The target was a bacterial nucleotidyltransferase substrate binding protein like protein, possibly a single domain of it.

Target sequence: MSEISIEPLKLTIAALEQGLSEHEQYPQLLTVRDGVIQRFEIAMDVSRQLLIRVLKEVFFIEEASARKDTFREAAQVGLFADVEAWLGYLAARNRTSHTYDSAIADQVFAHIPSFLPDARDLYQRLLRHVA

Starting binder: DDEEEAREEIQVYEKVLEQYFSILTEILRIFGADGDDDDPEFIELLKKRMMRFMKRFEEYLKKLKQ

A model of the two together, with the target as the first chain:
Amino acid sequence: MSEISIEPLKLTIAALEQGLSEHEQYPQLLTVRDGVIQRFEIAMDVSRQLLIRVLKEVFFIEEASARKDTFREAAQVGLFADVEAWLGYLAARNRTSHTYDSAIADQVFAHIPSFLPDARDLYQRLLRHVA
Amino acid sequence: DDEEEAREEIQVYEKVLEQYFSILTEILRIFGADGDDDDPEFIELLKKRMMRFMKRFEEYLKKLKQ
């Protein structure tokens, strides 16, 4: 059994749920919206880091110096139902890294409600491999 | 009144910041507890995101106090 902890992903999912609840209560407050986006960014970073560890230790797939897409490798071993959705989340996360321009922030925020069930699905699939 | 509404907004912003730090601190603790397996670049990335959010949050507080 691997000693990989996937608890960080569970924590980021809970944080996103809490953030979305706050946003529903205070939809006009930009710091609440930005807080949700920041939690999404962390969830994506944590997801990528856990995928790298699981691919290496459970599936024996090393991240080679030749460029490999961690998310595509994870999909090939069955960790995602819809890799194209996850590539969309990655692109959204990358866009916020450059600016919190209001139009870009709104476009990124729109991905987050669909990201939550996909992140929960990832967590459940990871549990089957590291539990 | 207007002062009470502004105070409530500031309290919401402060709560968002506290929750964000709490989550990041717990994530950093868990990754650190996994020992030397942690990627230092990943830990640094998380710290950078914390600093970026603090700066953004301070900007929002300044706008509210105007």

The starting design was a 66-residue minibinder with two helices lying against a mostly helical site. Its first helix ran from target Tyr26 and Leu29, past Ile42, to Pro8 and Leu50. Its second faced target Asp45, Glu41, Gln38 and Asp34. All structures and binding effects here are model predictions, and experiments might show otherwise.

## Step 1: positions 42 and 52

After F42A and R52V, predicted affinity was lower. In the incumbent (the best design so far), Phe42 lay against target Asp45, Val46 and Gln49, while Arg52 formed a salt bridge with target Glu41 and a hydrogen bond to the Thr96 backbone. The edited binder could not be placed reliably, leaving the cause unresolved.

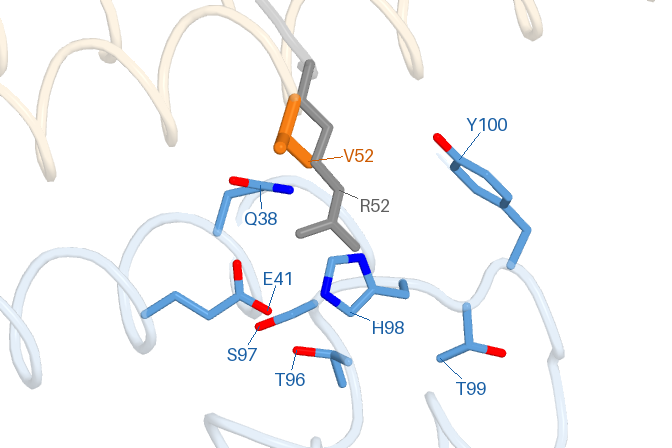
R52V near target Glu41, Thr96 and Ser97, with the old side chain gray, the new one orange and target residues blue. In every panel, a dashed line is a polar contact in that particular model; the text follows the consensus of the predictions, so the two can differ.

## Step 2: positions 24, 42 and 56

Edited by L24I, F42Y and R56F, the binder was predicted to bind far less strongly. Binder Leu24 had touched target Ile42, and binder Arg56 had paired with target Asp34. No dependable binding geometry emerged, and this was again a variant lacking binder Phe42.

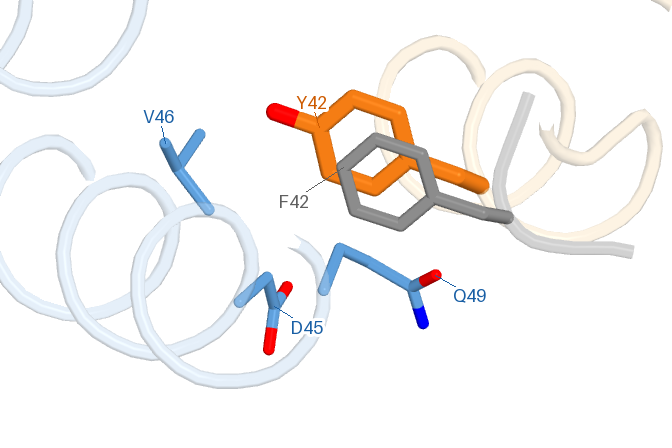
F42Y beside target Asp45, Val46 and Gln49.

## Step 3: positions 24, 34 and 60

Together, L24I, D34W and Y60H left computed binding about as it was. Binder Trp34 traded a salt bridge with target Arg53 for packing against Ile4, Ser5, Leu50 and Arg53, perhaps an even exchange. Binder Ile24 and His60 kept their predecessors' contacts, so L24I alone seemed unlikely to explain step 2.

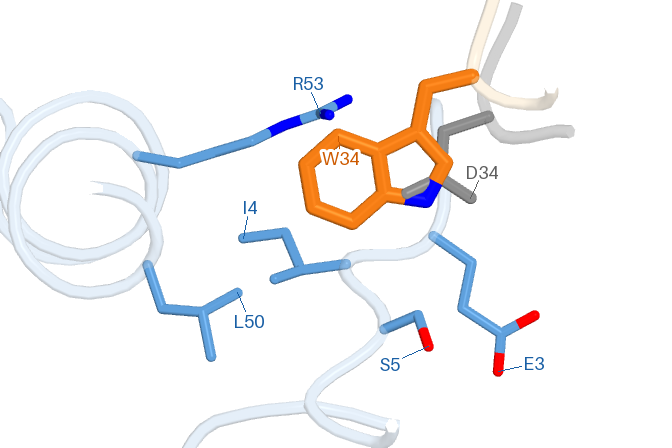
D34W among target Ile4, Ser5, Leu50 and Arg53.

## Step 4: positions 52 and 57

After R52L and F57P, modelled affinity fell, and the binder's placement became uncertain. Leucine could not reproduce the polar contacts of binder Arg52. Binder Phe57 had only grazed target Thr31, but proline lacks a backbone amide hydrogen and may have disrupted the second helix.

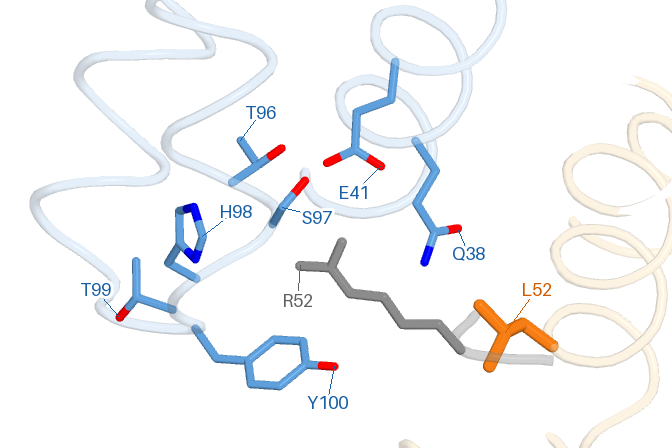
R52L near target Glu41, Thr96 and Ser97.

## Step 5: position 52

With R52S alone, the binder was expected to bind about as strongly. Serine gave up the links to target Glu41, Thr96 and Ser97 and merely brushed Gln38 and His98. The arginine thus appeared dispensable, casting suspicion on the accompanying edits in steps 1 and 4, though valine and leucine were not tested alone.

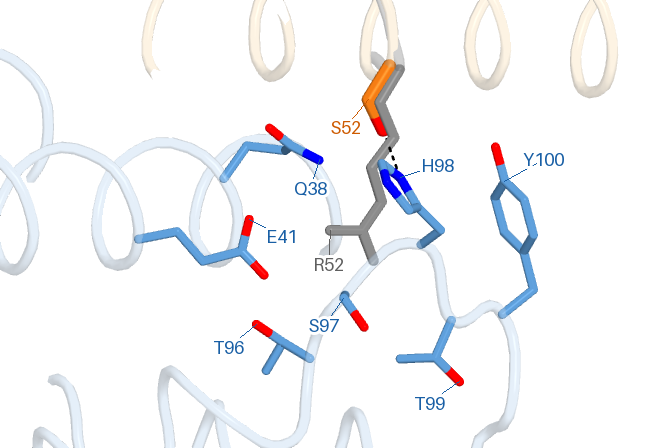
R52S near target Gln38, Glu41 and His98.

## Step 6: positions 30 and 46

I30W and L46V made little difference to predicted binding. Binder Trp30 kept contact with target Glu7 and Pro8 and reached Ser5, while binder Ile27 lost Pro8. Binder Val46, like the leucine, hardly met target Ile42. The larger ring fitted without evident benefit.

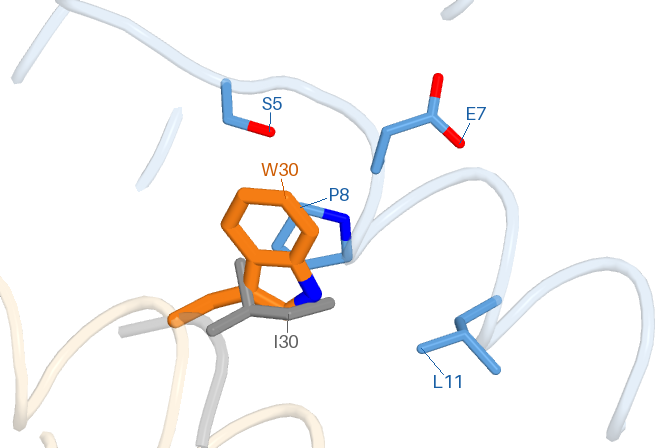
I30W beside target Ser5, Glu7 and Pro8.

## Step 7: positions 8, 45 and 56

After E8I, L45Y and R56I, computed affinity was about the same. Binder Tyr45 added hydrogen bonds to target Asp45 and Arg93. However, binder Ile8 lost the hydrogen bond to target Tyr26, and binder Ile56 lost hold of target Asp34 and Tyr100. The incumbent remained the starting design.

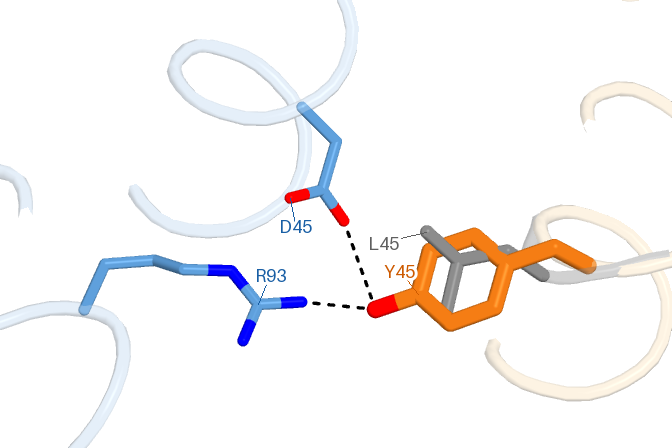
L45Y beside target Asp45 and Arg93.

## Step 8: positions 8, 13 and 53

Edited by E8L, Y13L and F53Y, the binder was predicted to bind more strongly, and all three edits were carried forward. Binder Tyr53 kept its ring against target Gly35 and Gln38 and also reached Asp34. Binder Leu8 lost target Tyr26, and binder Leu13 only skimmed target Thr31 and Val32. A hydroxyl plausibly suited the polar surroundings of position 53, but no edit was isolated.

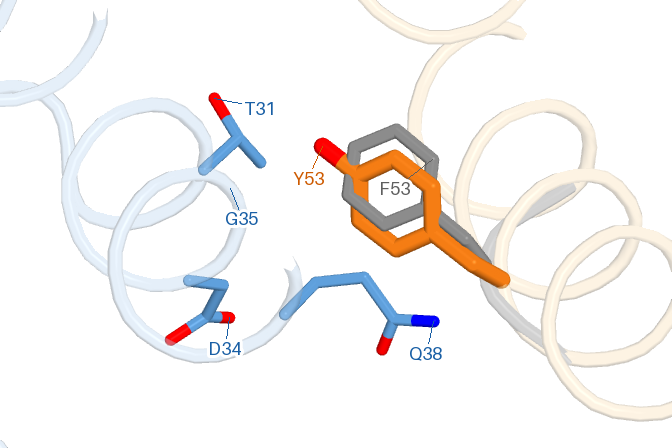
F53Y beside target Asp34, Gly35 and Gln38.

## Step 9: position 20

Y20L boosted modelled binding and became part of the incumbent. Binder Tyr20 had hydrogen-bonded to target Gln38 and touched Ile42; leucine instead rested against Gln38 and Arg39. Neighboring binder Gln19 gained hydrogen bonds to target Glu22 and Arg39 while losing one to Gln18. A compact nonpolar side chain may have fitted the aliphatic stems of Gln38 and Arg39 better.

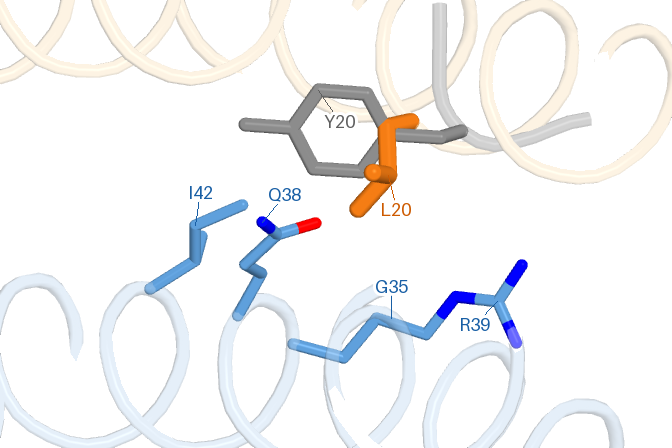
Y20L among target Gln38, Arg39 and Ile42.

## Step 10: positions 20, 31 and 34

After L20N, F31W and D34E, predicted affinity was lower. Binder Asn20 replaced packing with hydrogen bonds to target Gln38 and Arg39, and binder Trp31 bonded to the target Ser5 backbone. Binder Glu34 stayed marginal, while Asp39 in the binder's loop lost target Gln49 and Arg67. The new hydrogen bonds may not have repaid the cost of shedding water.

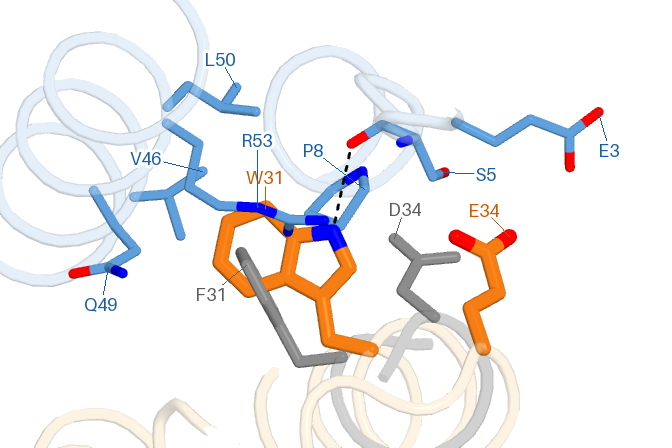
F31W and D34E near target Ser5, Pro8, Leu50 and Arg53.

## Step 11: position 45

Given L45Y alone, the binder was expected to bind less strongly. Tyrosine again hydrogen-bonded to target Asp45 and Arg93, but binder Gln19 lost target Glu22 and Arg39, and binder Leu20 lost Gln38. The larger residue may have shifted the binder; neither here nor in step 7 did its bonds bring a net gain.

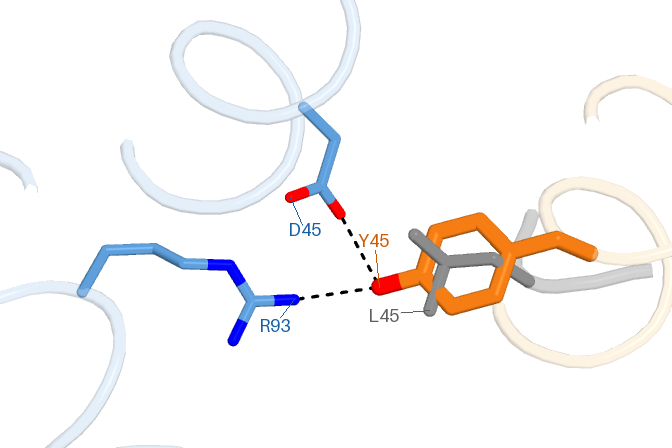
L45Y with target Asp45 and Arg93.

## Step 12: positions 26, 31 and 49

E26A, F31L and R49E sharply reduced computed binding. Binder Arg49 had bridged target Glu41 and Asp45; glutamate paired with Arg93 instead but sat close to the like-charged Glu41. Binder Leu31 kept target Pro8 while losing Gln49 and Leu50, and binder Ala26 scarcely reached target Leu11. Charge reversal and thinner packing could both have contributed.

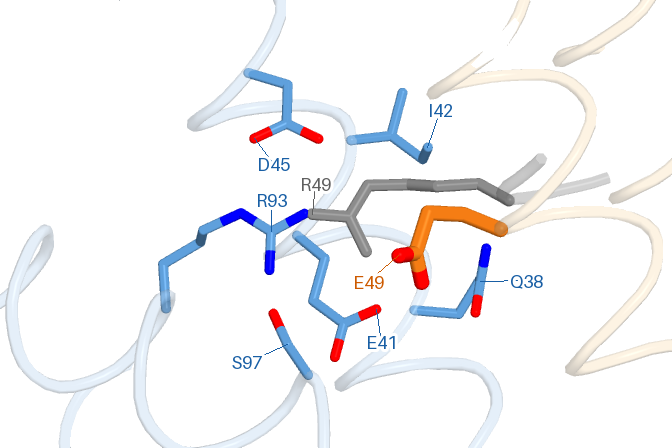
R49E among target Glu41, Asp45 and Arg93.

## Step 13: positions 8 and 56

After L8A and R56Y, predicted affinity was higher, and both edits joined the incumbent. Binder Tyr56 replaced the salt bridge to target Asp34 with a hydrogen bond and lay against Thr31, Asp34 and Tyr100. Binder Phe57 also gained target Gln38. Position 8 made little contact before or after, so the tyrosine, combining a broad ring with a hydrogen-bond donor, was the likelier though unproven cause.

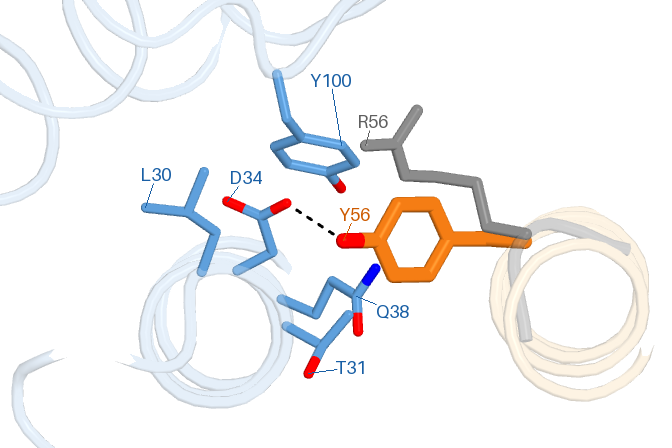
R56Y among target Thr31, Asp34 and Tyr100.

## Step 14: position 30

Edited by I30V, the binder was modelled as binding less strongly. Valine, one carbon smaller, kept target Pro8 but lost Glu7. Since tryptophan had retained both and been tolerated in step 6, this position seemed to need enough reach to cover the pair.

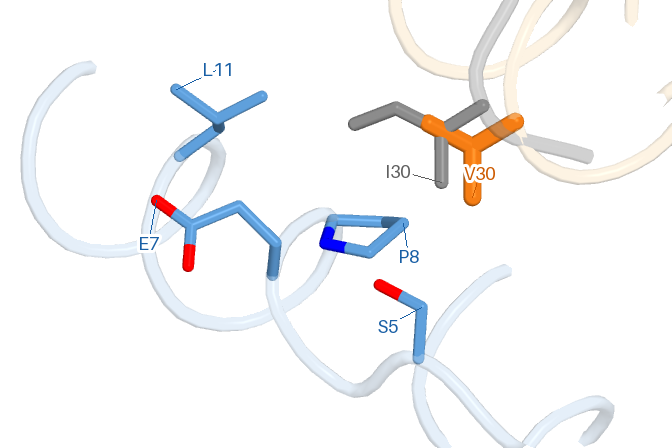
I30V beside target Glu7 and Pro8.

## Step 15: positions 26, 42 and 52

E26F, F42N and R52T greatly weakened predicted binding, leaving no trustworthy docked structure. The original binder residues had met target Leu11, the surface around Val46, and the Thr96 and Ser97 backbone, respectively. Every replacement of binder Phe42 had coincided with this loss of placement, though always alongside other edits.

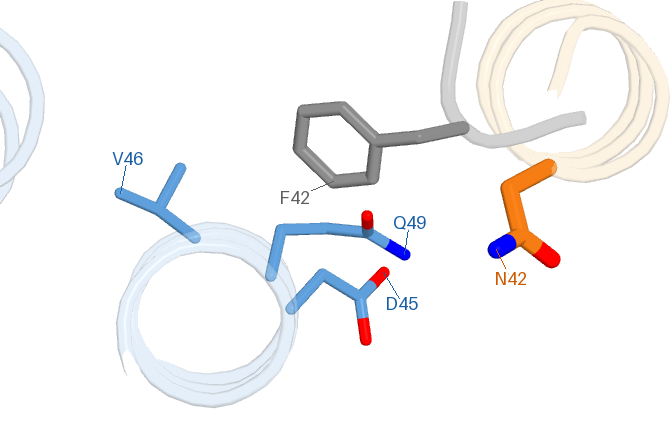
F42N beside target Asp45, Val46 and Gln49.

## Step 16: positions 27 and 57

After I27L and F57T, computed affinity was far lower. Binder Leu27 kept target Pro8 and Val46 and added Thr12, whereas binder Thr57 lost target Gln38. Binder Leu20, Ile23 and Leu24 also lost target Gln38, Leu11 and Ile42, respectively, despite some gains elsewhere. Either edit could have unsettled the fit between the helices and the target.

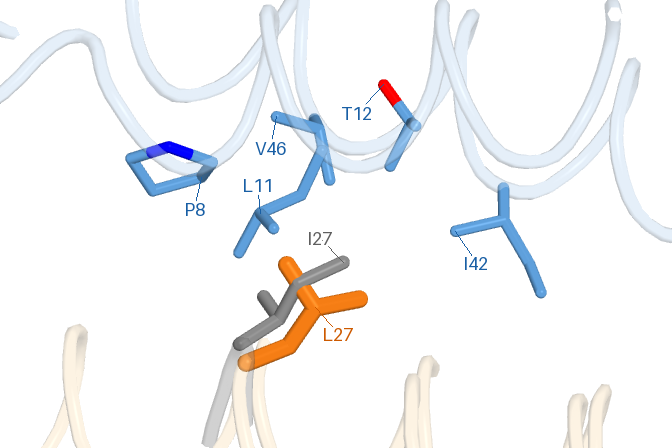
I27L among target Pro8, Thr12 and Val46.

## Step 17: position 15

With K15D, the binder was predicted to bind about as strongly, and the incumbent stood. Neither side chain made lasting contact with the target, which probably explained why reversing the charge mattered so little.

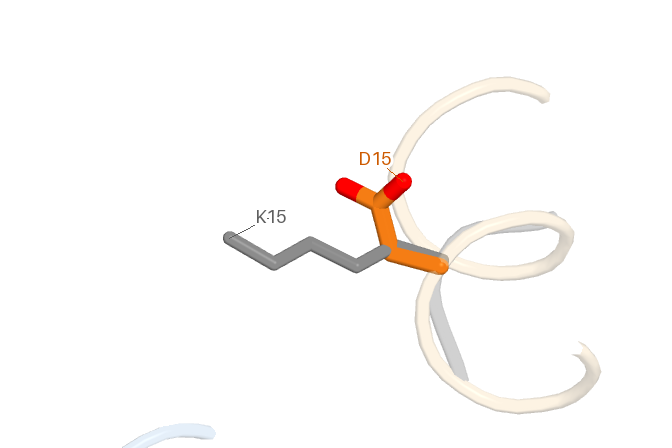
K15D, with no target residue close enough to be drawn.

## The final design

The best design came from step 13 and differed from the start by E8A, Y13L, Y20L, F53Y and R56Y. It was predicted to bind far better, with a confidently modelled interface.

Final binder: DDEEEARAEIQVLEKVLEQLFSILTEILRIFGADGDDDDPEFIELLKKRMMRYMKYFEEYLKKLKQ

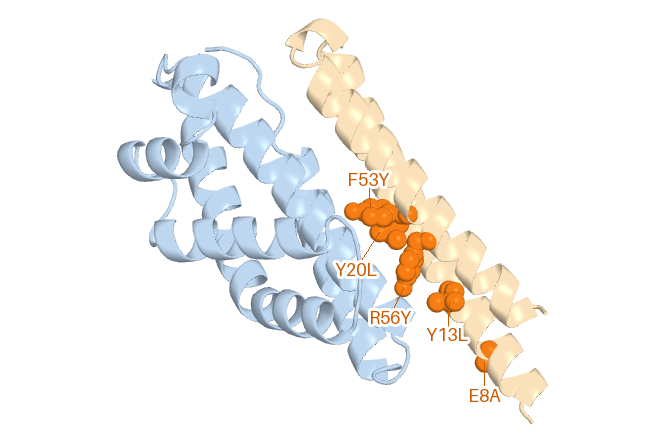
The final complex, with the target pale blue, the binder pale orange and side chains that differ from the start as orange spheres.

## What the target wanted

The predictions favored nonpolar packing along the binder's first helix: leucine at 20 against target Gln38, and Ile27, Ile30 and Phe31 around target Pro8. On the second helix they favored keeping Phe42 over target Val46, Arg49 between target Glu41 and Asp45, and Phe57 against target Gln38. Tyrosines suited the polar stretch, with binder Tyr53 finally hydrogen-bonding to target Glu41 and the Gln38 backbone, and binder Tyr56 to target Asp34. Among these preferences, only those at 20 and 30 rested on single edits.

Binder positions 8 and 15 appeared permissive, and 52 tolerated serine. The predictions argued against valine at 30 and tyrosine at 45 and, less directly, against replacing Phe42, shrinking Phe31, making 49 acidic or putting proline or threonine at 57. Extra hydrogen bonds were no guarantee of stronger predicted binding when packing was lost elsewhere.